# Interface substitutions in a minibinder against a Vibrio acetyltransferase

The target is an acetyltransferase from Vibrio.

Target sequence: MEIAVNNPPNVANEIDIVTPRLIMRPITREEWPLFQQLHNDPNVISLCFDKPDDNQLRDKFAQKLVPWVVNQNLWLCLTIQERETGEWVGITGFLDGQGVAEVGYLLLTEQHGKGYGTESLRAVIEWAQQEYDIQQYRAIVTQGNVGSERVLEKCGFTLERIDPLAYEIGGKRYDDHIYTLPT

Starting binder sequence: MTYEASGLTDDEYAEFLLKMFKAHQEYRAEKGSDISYVDFLREFADGFDIERYEREQYGPDISFDR

Structure prediction before any mutation:
Amino acid sequence: MEIAVNNPPNVANEIDIVTPRLIMRPITREEWPLFQQLHNDPNVISLCFDKPDDNQLRDKFAQKLVPWVVNQNLWLCLTIQERETGEWVGITGFLDGQGVAEVGYLLLTEQHGKGYGTESLRAVIEWAQQEYDIQQYRAIVTQGNVGSERVLEKCGFTLERIDPLAYEIGGKRYDDHIYTLPT
Amino acid sequence: MTYEASGLTDDEYAEFLLKMFKAHQEYRAEKGSDISYVDFLREFADGFDIERYEREQYGPDISFDR
Repeated sequence: MEIAVNNPPNVANEIDIVTPRLIMRPITREEWPLFQQLHNDPNVISLCFDKPDDNQLRDKFAQKLVPWVVNQNLWLCLTIQERETGEWVGITGFLDGQGVAEVGYLLLTEQHGKGYGTESLRAVIEWAQQEYDIQQYRAIVTQGNVGSERVLEKCGFTLERIDPLAYEIGGKRYDDHIYTLPT
Repeated sequence: MTYEASGLTDDEYAEFLLKMFKAHQEYRAEKGSDISYVDFLREFADGFDIERYEREQYGPDISFDR
């Protein structure tokens, strides 16, 4: 029996998740500009996290290039591309370990308001359930991020708890809203 | 055995993570271990800044909520 993860480096990158409008594939070195654009845009990140400096961003990207294996505390980071136009939409994916996948996405500002967040998140969860039997999903949403809460609700998530003053953005502390997907 | 990780530059950091992925998969296969990638780094990457790694993994990143 052959263990496929040792060679070649991109064996785990045969993932294609397809929806009516979107295709999602593992991020590669070629998508550094997309990754950089998403993290440098305050319209994308203002209720997510502080803008990372250049060294932090390179570290984050390096972690996303490690091939994903289920339940190993590794990121599956997928690019999102519109199928007809080839336009970049954003990135999505999850960090999974201890039987739980923590999901998230960042969409380019010009791609907001088109239902892409819901379409992509739903497809990623369905794929992960079908292909890897991942059954537990969590999302952490900053207080006030109503758009992301609506996307989660449309995907079947429910608010499980609020962790008061859990996270700092721009020198202010915010509650974390913890959402989970009922099995 | 361990893997030396002191003083990695940015370019070396990314390559080290890929090297450790390969080593991690070989270790799991050889030992029948369920050790996670991050725990493998803790145990086998000598001088590696695990706090830096975990900060960037869990902290503000690719999440619309974190």

Every structure and effect reported here comes from a computed prediction of the interface, not from measurement.

## Helix 1 and the start of the C-terminal loop

Trial 1 makes the substitution Q25T in binder helix 1, where the glutamine only grazes target V69. In short, binding is predicted to be worse, and the starting sequence remains the working design. The variant cannot be placed reliably on the target, so no contacts explain the loss. Threonine branches at its β-carbon and suits helices less well than glutamine, which may contribute.

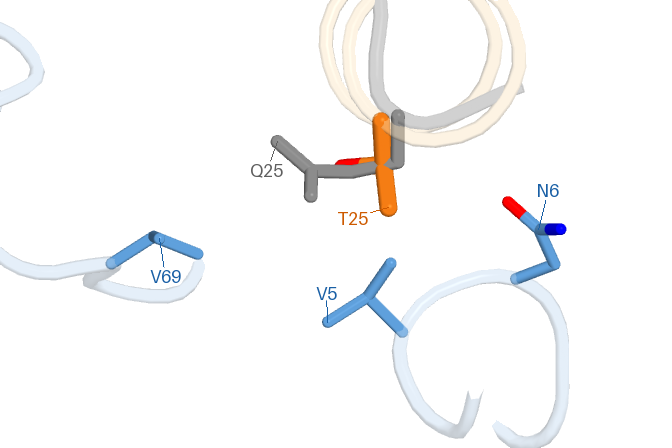
Q25T near target V69, overlaid on the earlier pose, with the old side chain in gray, the new one in orange and target residues in blue. In every panel, a dashed line is a polar contact in that particular model; the text goes by what most predictions agree on, which may be fewer bonds.

Trial 2 introduces P60R in the binder's C-terminal loop, where the proline rests against target Y167. Relative to the working design, P60R strengthens the predicted association and is carried forward. The arginine keeps the Y167 contact and adds a salt bridge to target D176, while neighboring binder D61 gains one to target K60. The likely advantage is a side chain long enough to lie against the aromatic ring and still bring a positive charge to the aspartate.

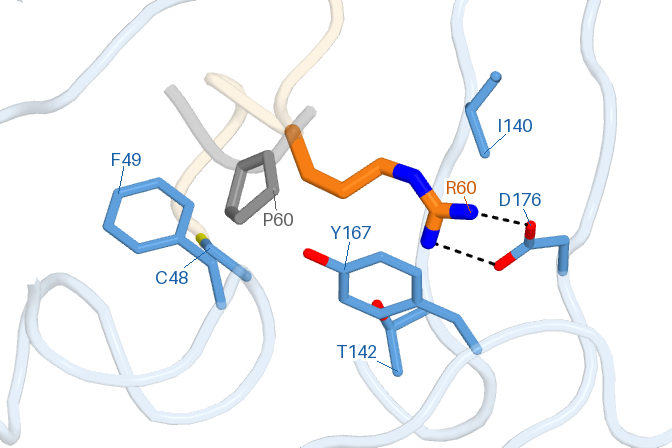
P60R with target Y167 and D176, the old binder overlaid on the new pose.

Trial 3 tests Q25Y in helix 1, where the glutamine now forms a hydrogen bond with target Q72. Adding Q25Y is expected to make binding far weaker, so Q25 stays. No dependable bound arrangement emerges. Since both a shorter and a bulkier replacement fare poorly, the flexible, polar glutamine may suit this site in a way that neither reproduces.

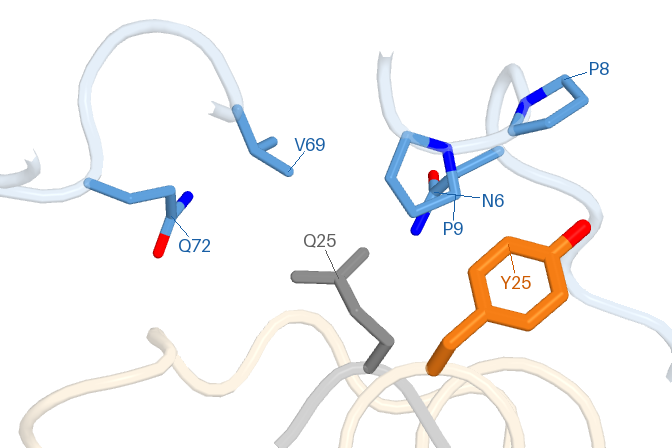
Q25Y beside target V69 and Q72.

Trial 4 makes L17F in helix 1, replacing a leucine that sits against target A62, Q63 and V66. With L17F, modelled binding suffers greatly, and the leucine is kept. The variant has no well-defined position on the target. A plausible reading is that the rigid ring does not fit the space available against this target helix.

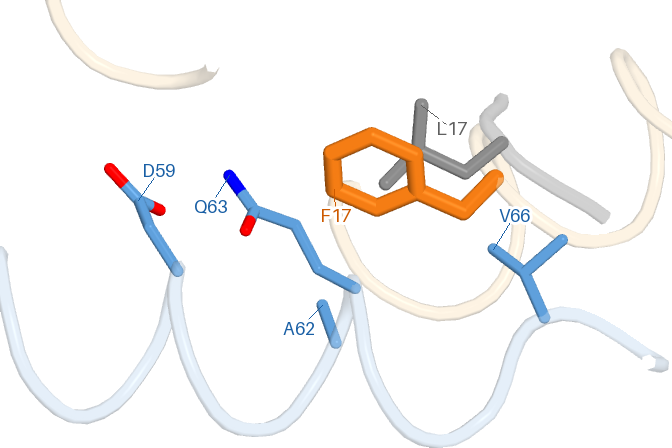
L17F facing target A62, Q63 and V66.

Trial 5 places D10S early in helix 1. The aspartate touches target R58 and forms a salt bridge with it, but also lies near the like charge of target D59. The prediction, in brief, is better binding, and D10S joins the working design. Serine still touches R58, though without the salt bridge, and binder D61 gains contacts with target G104 and L106. Relief of the repulsion from D59 may outweigh the lost ion pair, although the distant changes could also contribute.

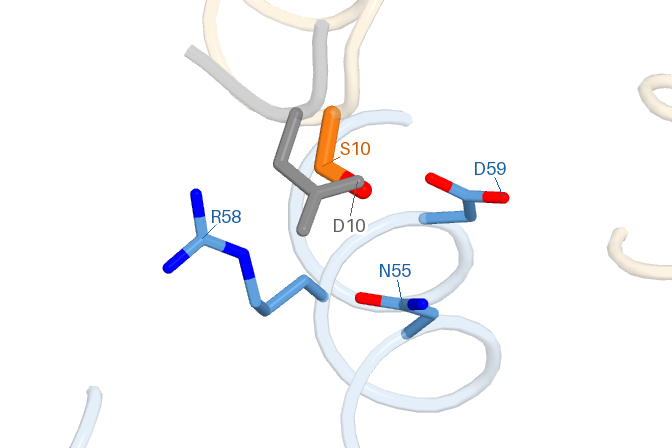
D10S near target N55, R58 and D59.

Trial 6 tests F21Y in helix 1, where the phenylalanine lies against target V66, P67 and V69. Compared with the working design, F21Y weakens the computed association and is set aside. Tyrosine retains the contacts with V66 and P67 but loses V69. This patch is nonpolar, so the added hydroxyl probably finds no partner to compensate for the water it gives up.

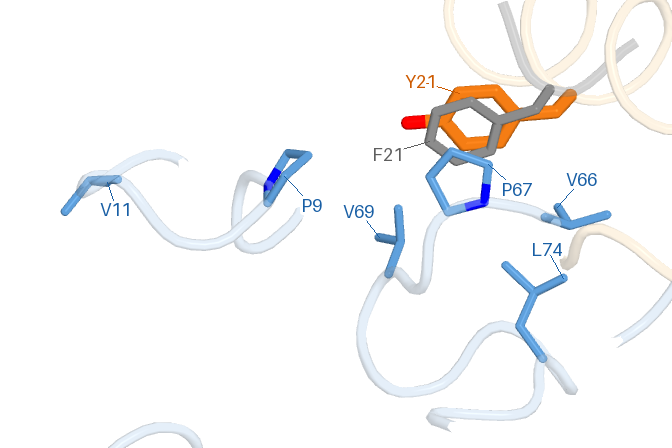
F21Y against target V66, P67 and V69.

## The binder loops and the middle of helix 1

Trial 7 makes R66M at the binder's C-terminus, whose backbone forms a hydrogen bond with that of target G113. This substitution is expected to leave binding about the same, and it is not adopted. Methionine only brushes G113, while binder Y58 gains a contact with target L95. Neither the terminal side chain's charge nor that hydrogen bond appears essential.

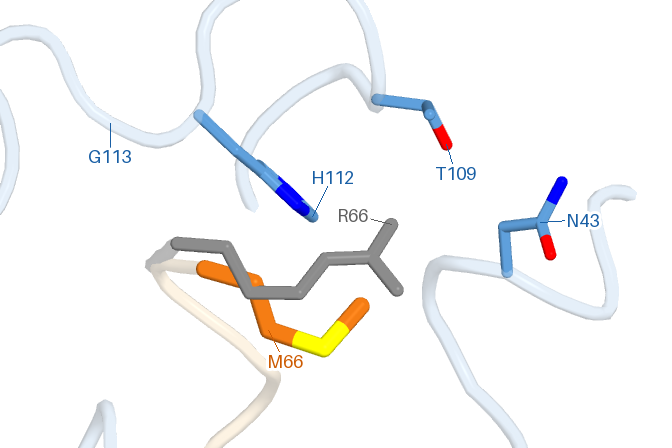
R66M near target H112 and G113.

Trial 8 introduces D61L in the C-terminal loop. The aspartate forms a salt bridge with target K60, touches target G104 and L106, and pairs backbone to backbone with target Y105. For D61L, predicted binding is essentially unaffected, so D61 remains. Leucine gives up the salt bridge but contacts target F49, W75, G104, Y105 and L106, with backbone hydrogen bonds to the last two. Nonpolar packing may roughly repay the lost ion pair, so a richer set of contacts need not mean a better design.

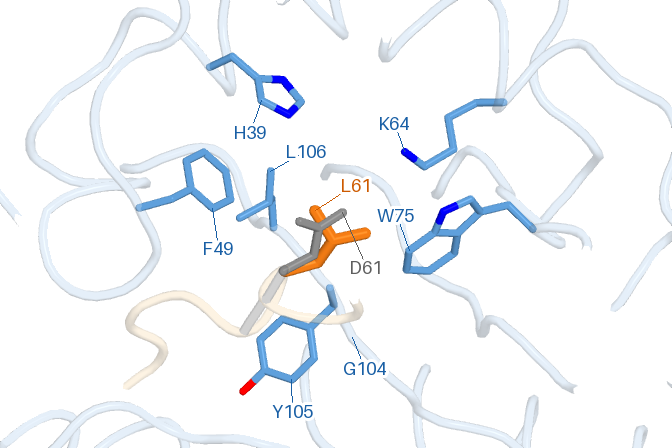
D61L among target F49, W75, Y105 and L106.

Trial 9 returns to helix 1 with L17I, at the leucine that meets target A62, Q63 and V66. In short, the prediction is worse binding, and L17 is retained. Isoleucine touches the same residues, so the contacts alone do not explain the result. Taken with L17F, it suggests that the site is sensitive to side-chain shape as well as hydrophobicity.

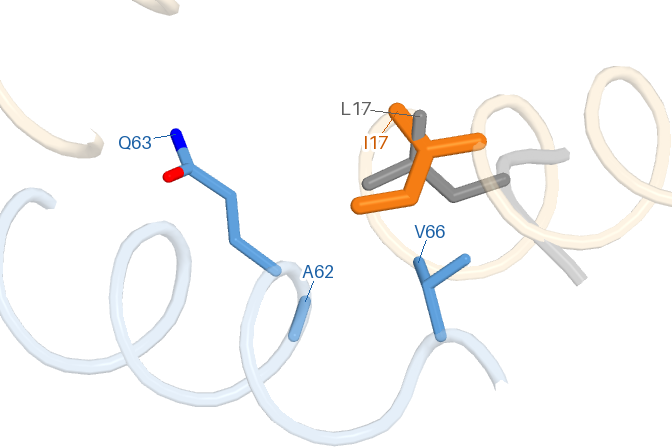
L17I facing target A62, Q63 and V66.

Trial 10 makes S36L in the loop preceding binder helix 2, where the serine touches target Q72. Against the working design, S36L strengthens the modelled association and is carried forward. Leucine also rests on Q72, and in helix 1 binder Y13 and A14 gain packing against target Q63 and A62, respectively. The larger side chain may cover more of the glutamine and help seat the binder, although a few contacts are lost elsewhere.

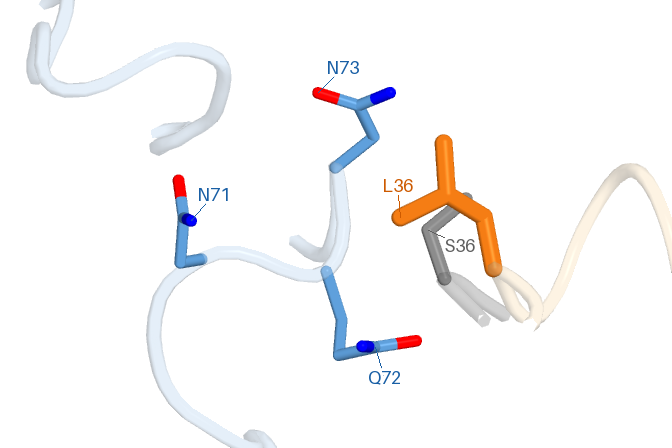
S36L beside target N71, Q72 and N73.

Trial 11 tests D65V in the C-terminal loop. The aspartate touches target L107 and forms hydrogen bonds with the backbone of target G113 and G117. Adding D65V is predicted to make little difference, and the working design is unchanged. Valine cannot make those side-chain bonds and lies instead against target G104 and Y105. The end of the loop seems able to find another, comparably favorable arrangement.

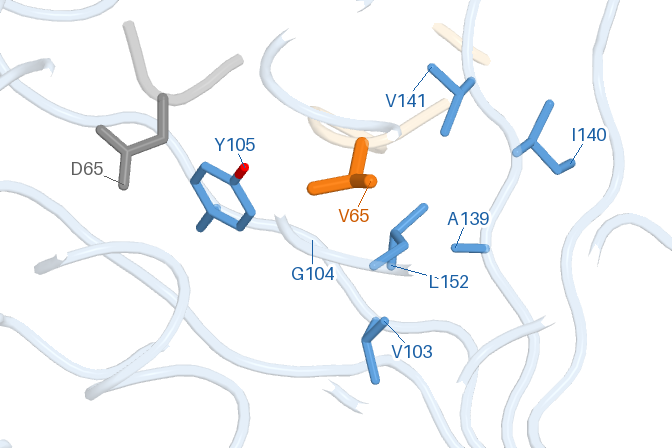
D65V with target G104 and Y105, the old binder overlaid on the new pose.

Trial 12 introduces I62N in the same loop, where the isoleucine nestles against target V103, G104, Y105 and A139. With I62N, computed binding suffers, so I62 stays. The binder shifts on the target, and the asparagine forms a hydrogen bond with target K64, which loses its salt bridge to binder D61. A polar amide is probably a poor substitute for hydrocarbon on this largely nonpolar strand surface.

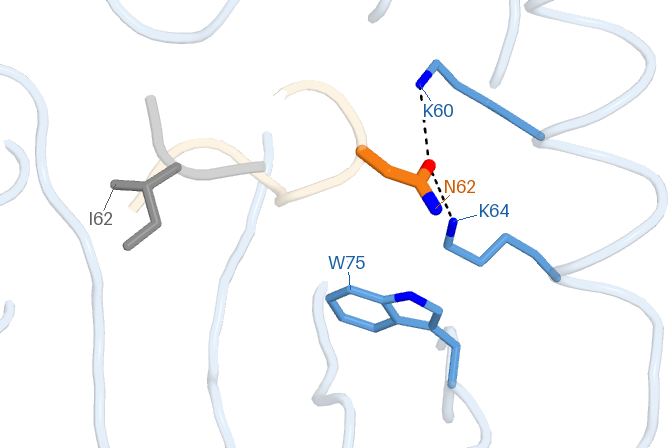
I62N with target K60, K64 and W75, the old binder overlaid on the new pose.

## Charged positions on helices 3 and 1

Trial 13 makes E56I in binder helix 3, where the glutamate leans on target K60. The prediction, in brief, is no real change in binding, and E56 is kept. Isoleucine reaches target D59, K60 and Q63, while binder S63 loses its packing with target V44 and L106. The isoleucine's partners are all charged or polar and may offer little reward for added hydrophobicity.

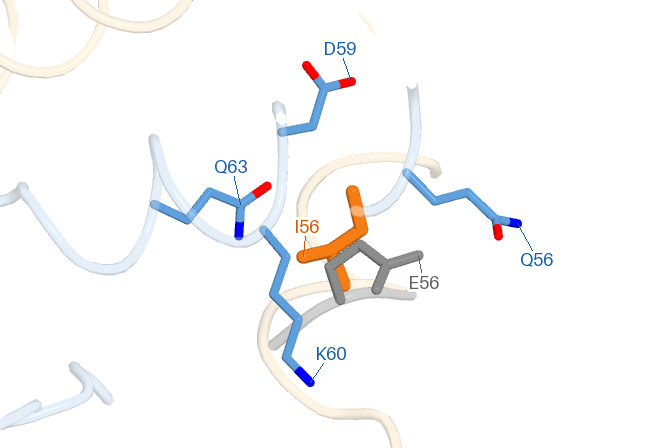
E56I against target D59, K60 and Q63.

Trial 14 reverses a charge in helix 1 with R28E, at an arginine that only skims target V69 and Q72. Relative to the working design, R28E does not appreciably alter the predicted association and is not retained. Glutamate makes only marginal contact with Q72. The position is probably too peripheral for its charge to matter.

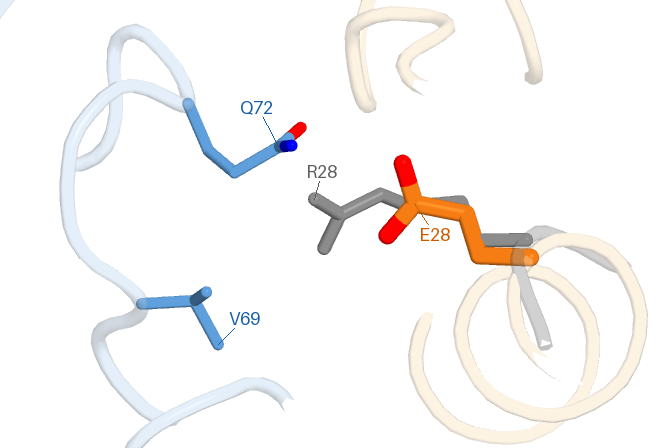
R28E near target V69 and Q72.

## The C-terminal loop

Trial 15 tests R60L, replacing the binder arginine that lies on target Y167 and pairs with target D176. This substitution is expected to make binding far weaker, and R60 stays. Leucine loses both interactions and merely grazes target F49, and binder Y13 also loses its hold on target Q63. Hydrophobic bulk apparently cannot replace the arginine's reach and charge.

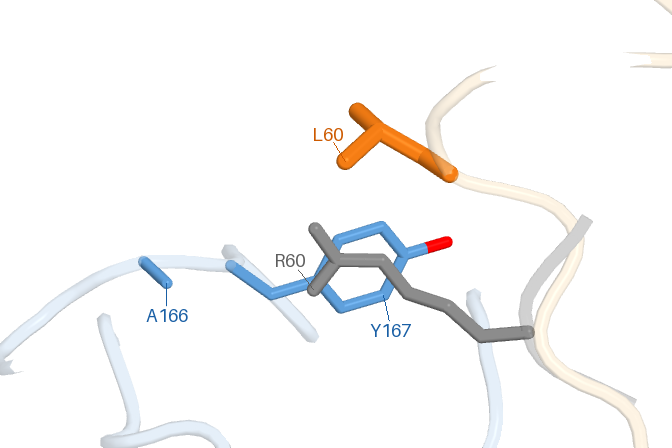
R60L with target A166 and Y167, the old binder overlaid on the new pose.

Trial 16 introduces D65Y at the binder aspartate that contacts target L107 and the backbone of target G113 and G117. For D65Y, modelled binding is largely unaffected, so D65 remains. The tyrosine lies against target Y105 and H112, and its backbone forms hydrogen bonds with target Y105 and S148. As with valine, new interactions seem to balance those given up.

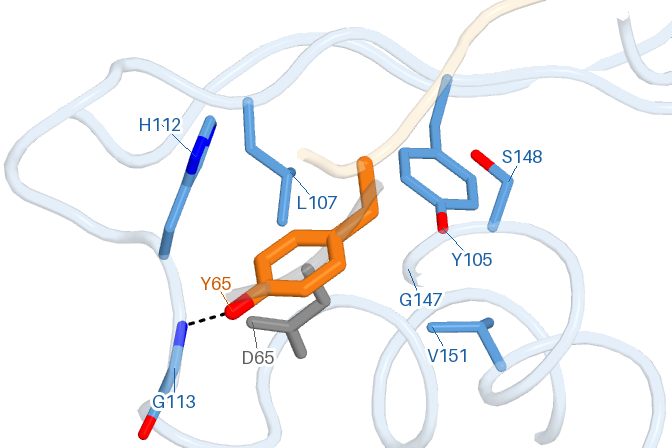
D65Y among target Y105, H112 and S148.

Trial 17 makes R60V, again at the binder arginine that engages target Y167 and D176. In short, binding is predicted to be far worse, and the arginine is kept. The variant yields no trustworthy pose from which to read contacts. Proline, leucine and valine all fall short of arginine here, consistent with a preference for a long, positively charged side chain that can reach D176.

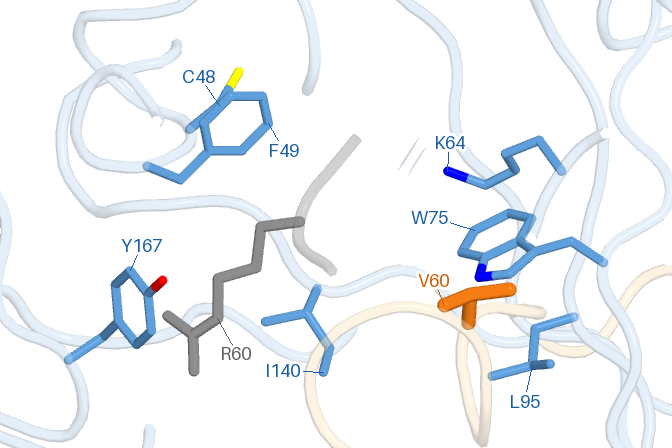
R60V near target F49, I140 and Y167, overlaid on the earlier pose.

Trial 18 repeats R66M in a working design that now includes S36L, where the arginine makes only glancing contact with target N43, H112 and G113. Against this design, R66M leaves the computed association about the same and is not adopted. Methionine has no consistent partner on the target, which again suggests that the terminal side chain contributes little.

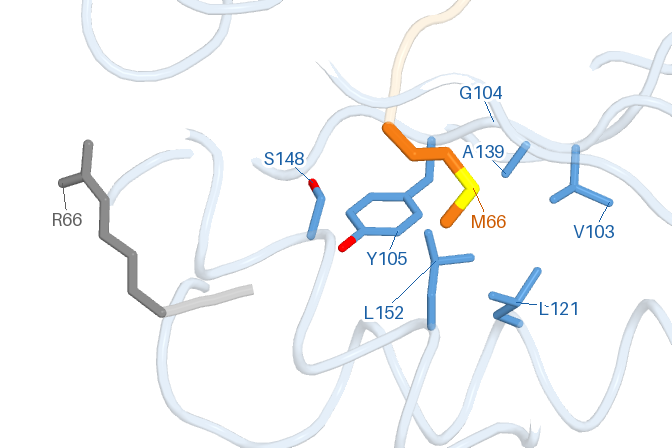
R66M with target Y105, A139 and S148, the old binder overlaid on the new pose.

## The interface as a whole

The best design of the series carries D10S, S36L and P60R. It is predicted to bind far better than the starting design, and its interface is modelled with confidence.

Final binder sequence: MTYEASGLTSDEYAEFLLKMFKAHQEYRAEKGSDILYVDFLREFADGFDIERYEREQYGRDISFDR

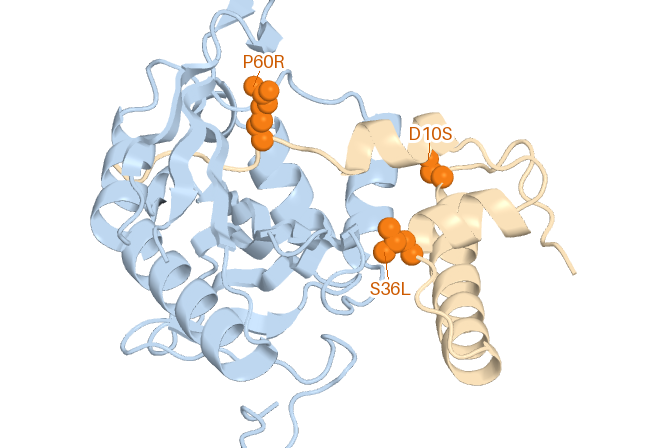
The final complex, with the target in pale blue, the binder in pale orange and the side chains that differ from the start as orange spheres.

The predictions favor closely fitted nonpolar side chains at binder positions 17, 21 and 62: leucine against target A62, Q63 and V66, phenylalanine against target V66, P67 and V69, and isoleucine on the target strands around V103, Y105 and A139. They also favor arginine at binder position 60, spanning target Y167 and D176. Elsewhere on the binder, neutral serine is preferred to aspartate at position 10, near target D59, while leucine at 36 and glutamine at 25 suit the region around target Q72.

Binder positions 28, 56, 61, 65 and 66 tolerate the substitutions tried, without predicted gain. The changes to avoid, on these predictions, are above all leucine or valine at 60 and an aromatic ring at 17 or 25, followed by β-branching at 17 or 25, a ring hydroxyl at 21 and a polar amide at 62.